The target was a Sigma-70-like protein from Streptosporangiales, possibly a single domain of it.

Target sequence: MIETATVTRPSFAELFAAHYHALVRLAGLLGADDPEDIAQEAFSRLHTRRLRDDGAALAHLRSTVCNLTRNRLQPDP

Starting nanobody (VHH), numbered sequentially along the chain: EVQLQASGGGLVQAGGSLRLSCAASRSISSLLVMGWYRQAPGKQRELVASILDDGNTIYPDSVKGRFAISRDNAENTVYLQMNSLKPEDTAVYYCNTMDWDLNAFWGQGTQVTVSS

Backbone model:
Amino acid sequence: MIETATVTRPSFAELFAAHYHALVRLAGLLGADDPEDIAQEAFSRLHTRRLRDDGAALAHLRSTVCNLTRNRLQPDP
Amino acid sequence: EVQLQASGGGLVQAGGSLRLSCAASRSISSLLVMGWYRQAPGKQRELVASILDDGNTIYPDSVKGRFAISRDNAENTVYLQMNSLKPEDTAVYYCNTMDWDLNAFWGQGTQVTVSS
Repeated sequence: MIETATVTRPSFAELFAAHYHALVRLAGLLGADDPEDIAQEAFSRLHTRRLRDDGAALAHLRSTVCNLTRNRLQPDP
Repeated sequence: EVQLQASGGGLVQAGGSLRLSCAASRSISSLLVMGWYRQAPGKQRELVASILDDGNTIYPDSVKGRFAISRDNAENTVYLQMNSLKPEDTAVYYCNTMDWDLNAFWGQGTQVTVSS
């Protein structure tokens, strides 16, 4: 039986290593003036959340990068 | 997996125009973003244009007003219309996409040469 109560959450360092450059690329493709700043902010916001696994972290990071980039280009009224 | 095939490069005089095409092996309406990059000898690859899943387009200042990205979902193809070309636009042009899982896929380059 697989232990679902063991460490299922990747460390912050593991998430950064796995996804940072892809998020920088995404932010750039979305038009960010400073794609690295966007990616770093997305990771800062992730640090305060509890997420189940790497897939959930990636989805959250993707959503955060998209929202941050679009808000800087087209702020909500 | 997405396969991308770029075409339409060539030699053109300054002030001229070219249209690049990037055909995708799957529906482009299911991709998060598609874009064009370029790389000149001795320089880093740089974004030239992108088009998002909602149709919004992005350009750096160096090409804004001269280049236009568009897509044809029925043909699964993204186009880059390049007008008012300058010698500094000379580069190998690559199309690229990212899916919703942030997997990146690259096409082969097509050479654009702008003579003075």

All structures and effects here are computational: a prediction, not an assay, decided each outcome.

L32I with S50G: a worse binder, by prediction. In the starting design, which was the first reference, CDR1 Leu32 lay against the target's Leu26, while CDR2 Ser50 touched target Leu29 and hydrogen-bonded to its backbone. Glycine cannot make that side-chain bond, and isoleucine branches closer to the main chain than leucine. The variant could not be placed reliably, so either replacement may have been responsible.

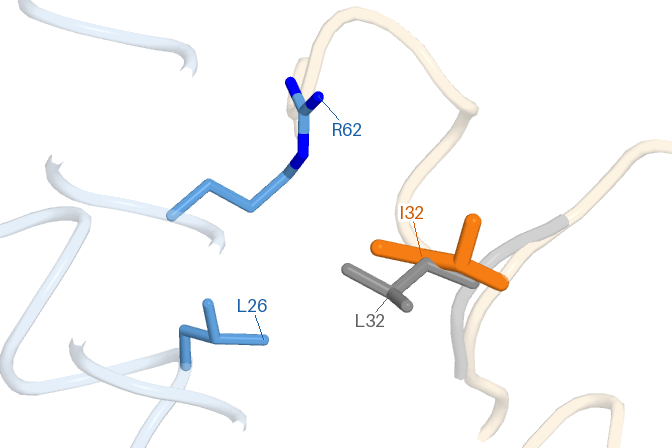
L32I overlaid on the reference pose, with the old side chain in gray, the new one in orange and target Leu26 and Arg62 in blue. Throughout, dashed lines are the polar contacts of just the one model drawn; the text goes by what most predictions agree on, which may be fewer bonds.

When M98W was applied to the binder, predicted binding went down. Met98, in CDR3, had rested on Ala22, Arg25, Leu26 and Leu29 along a target helix. No dependable pose emerged with tryptophan, whose rigid ring may have fitted this arrangement less easily than flexible methionine.

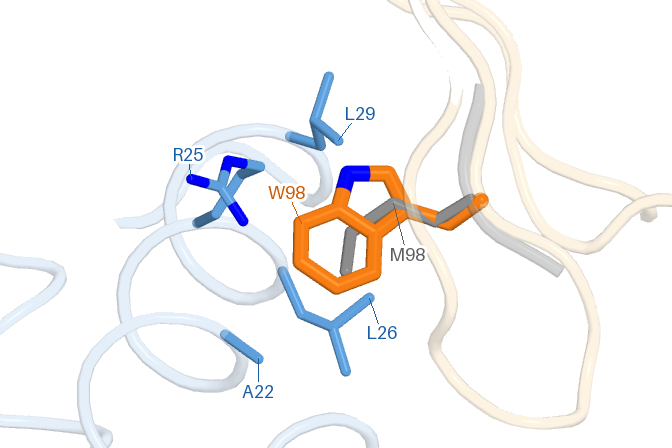
M98W overlaid on the reference pose, beside target Ala22, Arg25, Leu26 and Leu29.

The A104E variant was a keeper, predicted to bind the target better. Ala104, in CDR3, had only grazed the target's Arg25. Glutamate was long enough to lie against that arginine and form a salt bridge with it, which probably explained the gain. This variant became the reference.

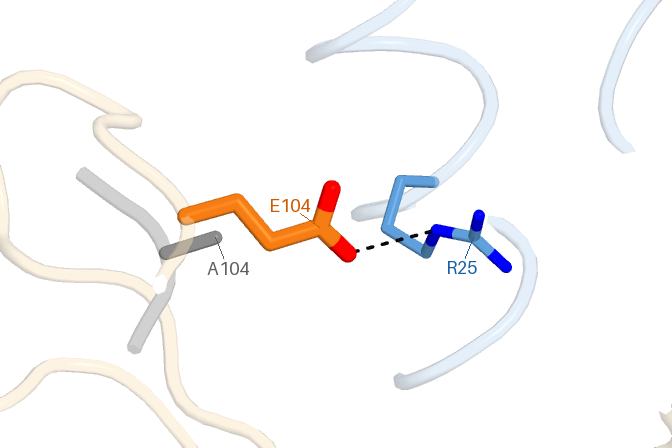
A104E beside target Arg25.

Given S50G and E104I, the binder was expected to bind the target far worse. Its position on the target became uncertain. Isoleucine could not keep the salt bridge from Glu104 to target Arg25, and glycine removed the hydroxyl that Ser50 had offered to the backbone of target Leu29. Both losses were plausible causes, and the variant did not separate them.

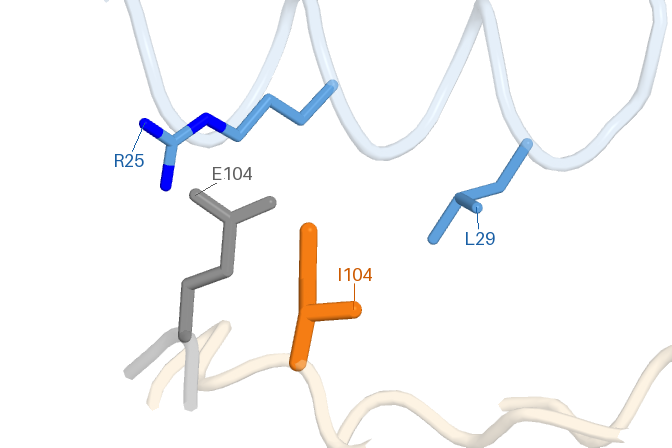
E104I with target Arg25 and Leu29.

N56D: a better predicted binder. Asn56, in CDR2, had made no lasting contact with the target. Aspartate, nearly the same shape but negatively charged, formed salt bridges with target Arg70 and Arg72, so the benefit most likely came from the charge. Asp56 joined Glu104 in the reference.

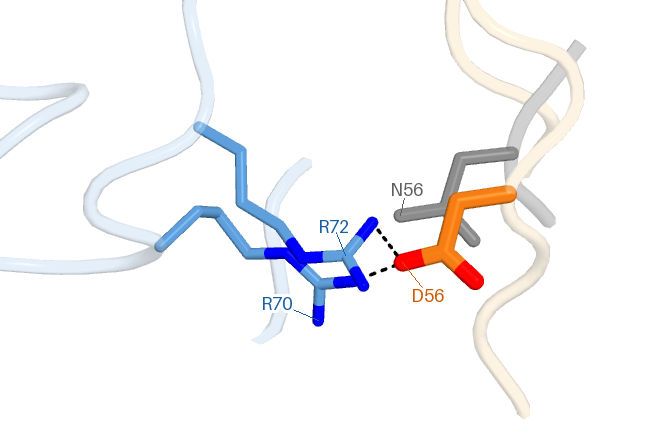
N56D beside target Arg70 and Arg72.

With L52F and M98W applied together, predicted binding went up. In CDR2, Leu52 had rested on target Leu30 alone, whereas the broader Phe52 also reached Cys66 and Arg70. Trp98 kept methionine's contacts with target Arg25, Leu26 and Leu29 but left Ala22.

The whole binder shifted. Its Leu32 moved from target Leu26 to Cys66, its framework Leu47 moved from target Leu29 to Leu30, and its Val33 came off Leu29. Framework Tyr37 gained a hydrogen bond to that leucine's backbone. Tryptophan had hurt in the starting design, so the new pose or the acids added since may have accommodated it, but neither replacement could be credited alone. Both entered the reference.

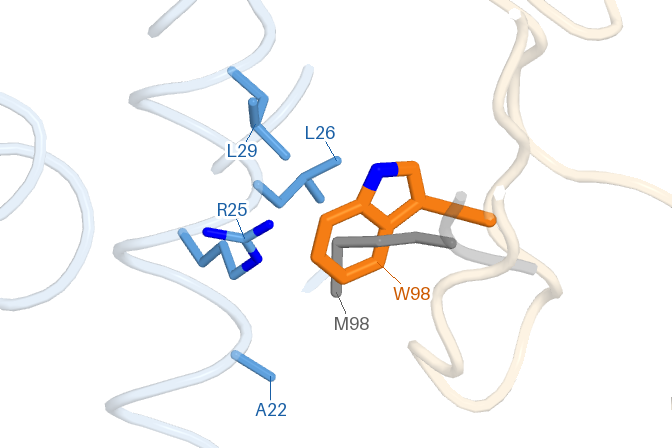
M98W with target Ala22, Arg25, Leu26 and Leu29.

The F52I and D56N variant was dropped, predicted to bind the target far worse. It removed both the ring that had spanned target Leu30, Cys66 and Arg70 and the charge that had paired with Arg70. No trustworthy pose remained. The result suggested that the CDR2 hold on this patch mattered, without showing which part mattered more.

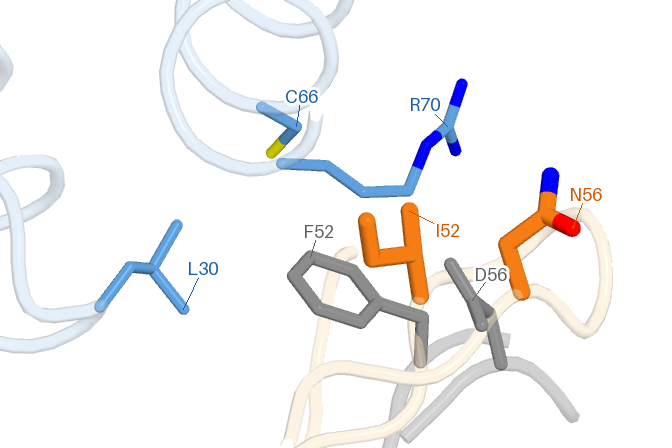
F52I and D56N with target Leu30, Cys66 and Arg70.

Given L32D and D99T, the binder was likely to bind far worse, according to the prediction. Leu32 had lain against target Arg62 and Cys66. Aspartate formed a salt bridge with Arg62 but lost Cys66. Position 99, in CDR3, made no consistent target contact with either side chain. Nearby, the binder's Trp100 stopped packing against Arg62, while its Leu102 picked up target His19. The new charge pair apparently did not make up for the lost packing.

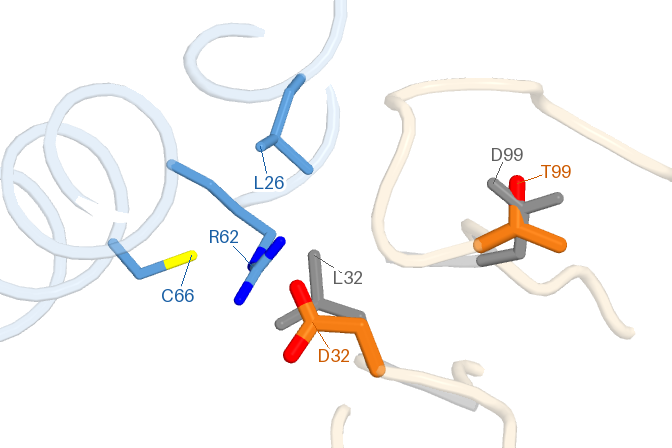
L32D and D99T with target Leu26, Arg62 and Cys66.

L32D alone: a far worse binder in the prediction. Asp32 again traded the contact with target Cys66 for a salt bridge to Arg62, and the backbone hydrogen bond from the binder's Trp100 to Arg62 disappeared. This replacement was therefore enough for a large loss without D99T. A short carboxylate may have been costly to bury where leucine had packed, or it may have drawn the arginine away from CDR3.

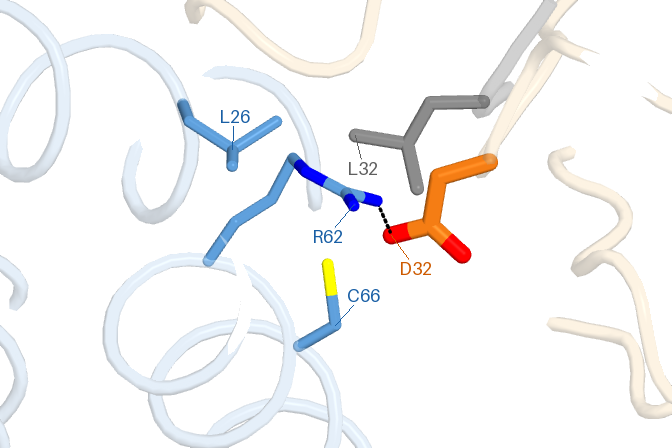
L32D with target Leu26, Arg62 and Cys66.

When L32D and T57L were applied to the binder, predicted binding fell sharply. Thr57, in CDR2, had had no stable partner, and leucine there merely brushed Gln74 in a target loop. Asp32 behaved as before, pairing with target Arg62 and leaving Cys66, and Trp100 again lost its backbone bond to Arg62. The marginal new contact brought no rescue.

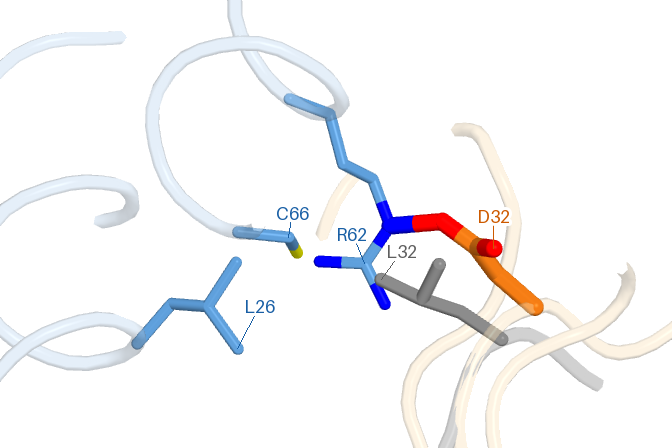
The L32D replacement of this variant, with target Leu26, Arg62 and Cys66.

The V33P variant was set aside, predicted to bind the target much worse. Val33, in CDR1, had only skimmed target Leu26 and Leu30, and proline settled against Leu26 and Cys66. However, the neighboring Leu32 lost both Arg62 and Cys66, and CDR2 Ile58 lost target Leu73. Proline restricts the backbone, and in this reference it may have improved its own fit at the expense of other residues.

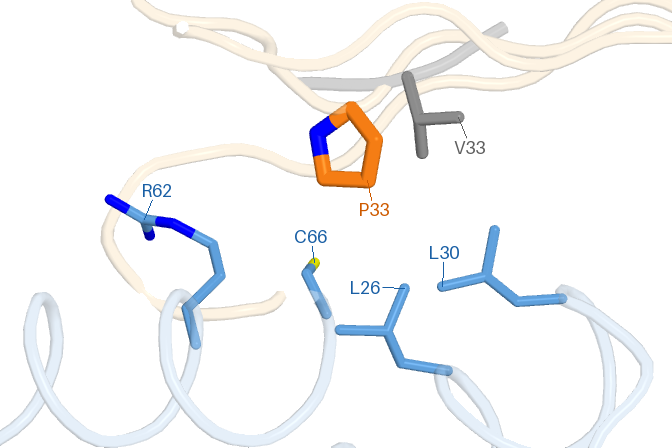
V33P with target Leu26, Leu30, Arg62 and Cys66.

Given L32D and D101G, the binder was expected to hold the target far less well. Position 101, in CDR3, stayed at the fringe of target Leu58 as either aspartate or glycine. Asp32 once more gained the Arg62 salt bridge, while its Cys66 contact and the Trp100 backbone bond were lost. Since L32D alone had cost so much, this said little about glycine.

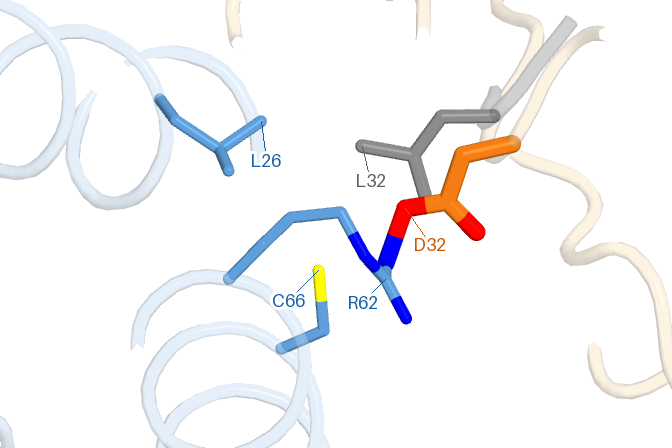
L32D, from the variant also carrying D101G, with target Leu26, Arg62 and Cys66.

F52Y with D56E: a far worse predicted binder. Both replacements were conservative, yet the complex could no longer be modelled with confidence. Tyrosine added a hydroxyl to a ring that had sat against target Leu30, Cys66 and Arg70, and glutamate lengthened the acid that had paired with Arg70. Aromatic character and negative charge were not sufficient, so at least one of these positions seemed to need a precise fit.

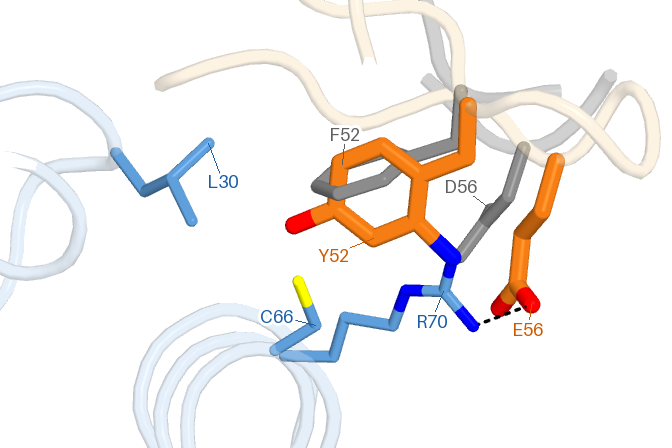
F52Y and D56E with target Leu30, Cys66 and Arg70.

With D101G applied on its own, predicted binding went down steeply. Aspartate and glycine each made only a glancing contact with target Leu58, so the contacts did not explain the loss. Glycine may have loosened CDR3, or the negative charge may have helped near an arginine-rich surface in this reference.

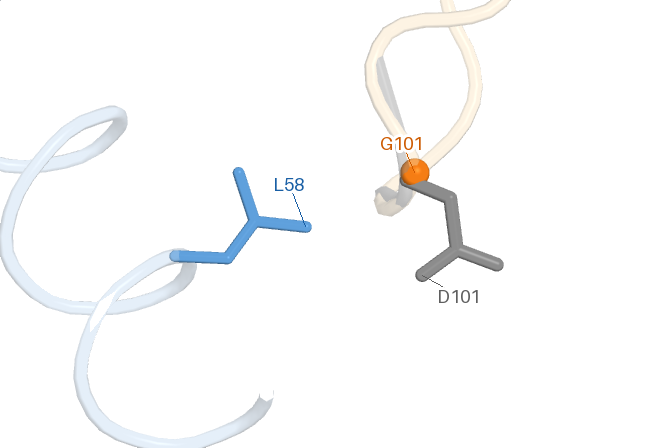
D101G beside target Leu58.

The L32H variant was discarded, predicted to bind the target worse. Histidine stayed against target Arg62 but lost Cys66, while the binder's Ile58 gained a contact with target Leu30. The penalty was smaller than with aspartate. Both polar replacements had given up Cys66, consistent with a preference for leucine's nonpolar surface here.

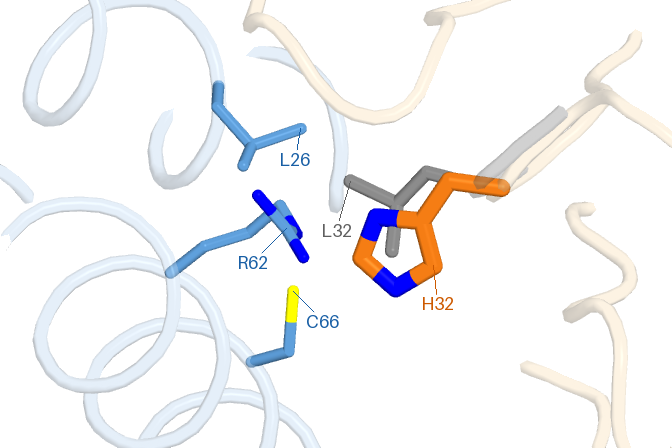
L32H with target Leu26, Arg62 and Cys66.

Given S50Q, the binder was expected to bind the target far worse. By this stage Ser50 had only a faint contact with target Leu30, yet glutamine left the pose unresolved. The serine lay close to the binder's Leu47 and Phe52, both of which rested on Leu30, and there may have been no room for a longer polar side chain.

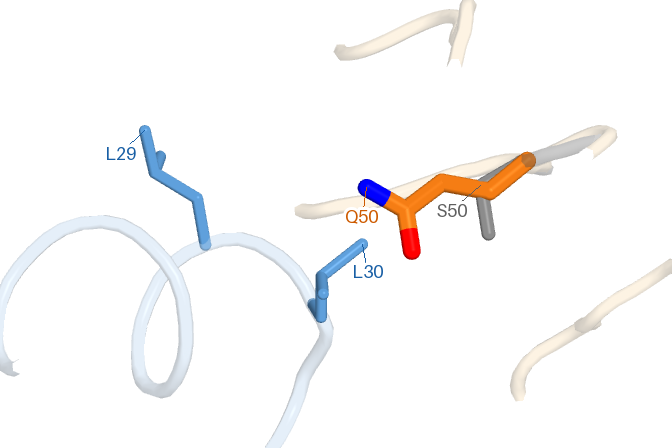
S50Q overlaid on the reference pose, beside target Leu29 and Leu30.

V33P with W100D: a better binder, by prediction. Pro33 again packed against target Leu26 and Cys66. In CDR3, Trp100 had lain against target Arg62 and bonded to it through the backbone, and aspartate replaced this with a salt bridge. The backbones of the binder's Ser30 and Trp98 gained hydrogen bonds to Arg62, and Trp98 traded target Leu29 for Ala22. Leu32 lost Cys66 and Ile58 lost Leu73, but Leu32 kept Arg62, which it had not done with proline alone.

Because V33P alone had been very damaging on the same reference, W100D evidently made the difference, perhaps by letting both loops close around the arginine. It was not tried alone, so whether proline helped in its presence remained unknown. The pair became part of the reference.

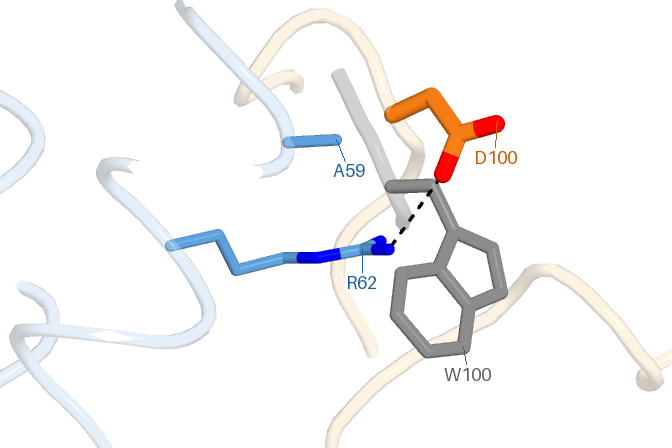
W100D with target Ala59 and Arg62.

When I58L and D101G were applied to the binder, predicted binding stayed about flat. Ile58 had rested on target Arg70, and leucine reached Leu73 instead. Position 101 remained at the edge of target His19 and Leu58, and the salt bridge from Asp100 to target Arg62 was lost. Leucine may have offset a cost of glycine, or glycine may have mattered less in this background. The reference was unchanged.

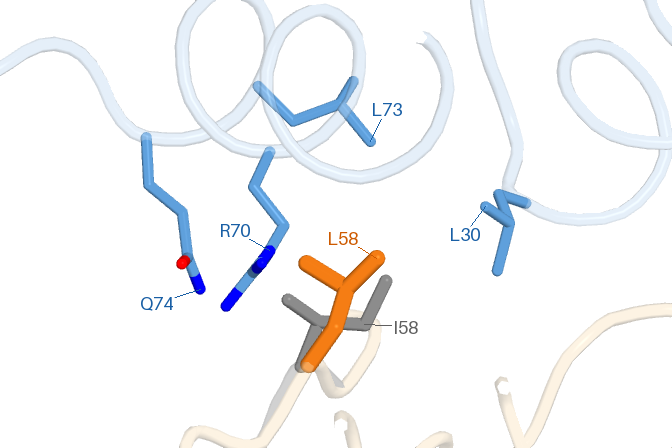
I58L with target Leu30, Arg70, Leu73 and Gln74.

The best design overall carried V33P, L52F, N56D, M98W, W100D and A104E. It was predicted to bind far better than the starting nanobody, with a confidently modelled interface.

Final sequence: EVQLQASGGGLVQAGGSLRLSCAASRSISSLLPMGWYRQAPGKQRELVASIFDDGDTIYPDSVKGRFAISRDNAENTVYLQMNSLKPEDTAVYYCNTWDDDLNEFWGQGTQVTVSS

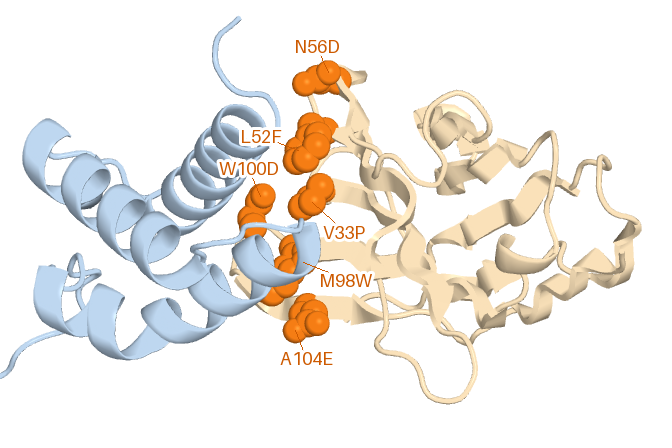
The final complex, with the target in pale blue, the binder in pale orange and the side chains that differ from the start as orange spheres.

On this target, the predictions favored a nonpolar center with acids facing the surrounding arginines. The target's helical Leu26, Leu29, Leu30 and Cys66 were covered by the binder's Pro33, Phe52 and Trp98 and by framework Tyr37, Leu47 and Trp106. The binder's Leu102 lay against target His19, Leu23, Leu58 and Arg62. Around this center, Glu104 paired with target Arg25, Asp54 and Asp56 with Arg70, and Asp100 with Arg62, which also bonded to the binder's backbone at Ser30, Trp98 and Asp99.

The predictions also favored keeping leucine at binder position 32, a small serine at 50, and phenylalanine at 52 together with aspartate at 56. They argued against polar side chains at 32, even one that formed a salt bridge, and against glutamine at 50. Glycine at 101 brought no predicted benefit and in one setting a large loss. Trp98 and Pro33 were each unfavorable when introduced alone, and were supported only in the company of Phe52 and Asp100, respectively.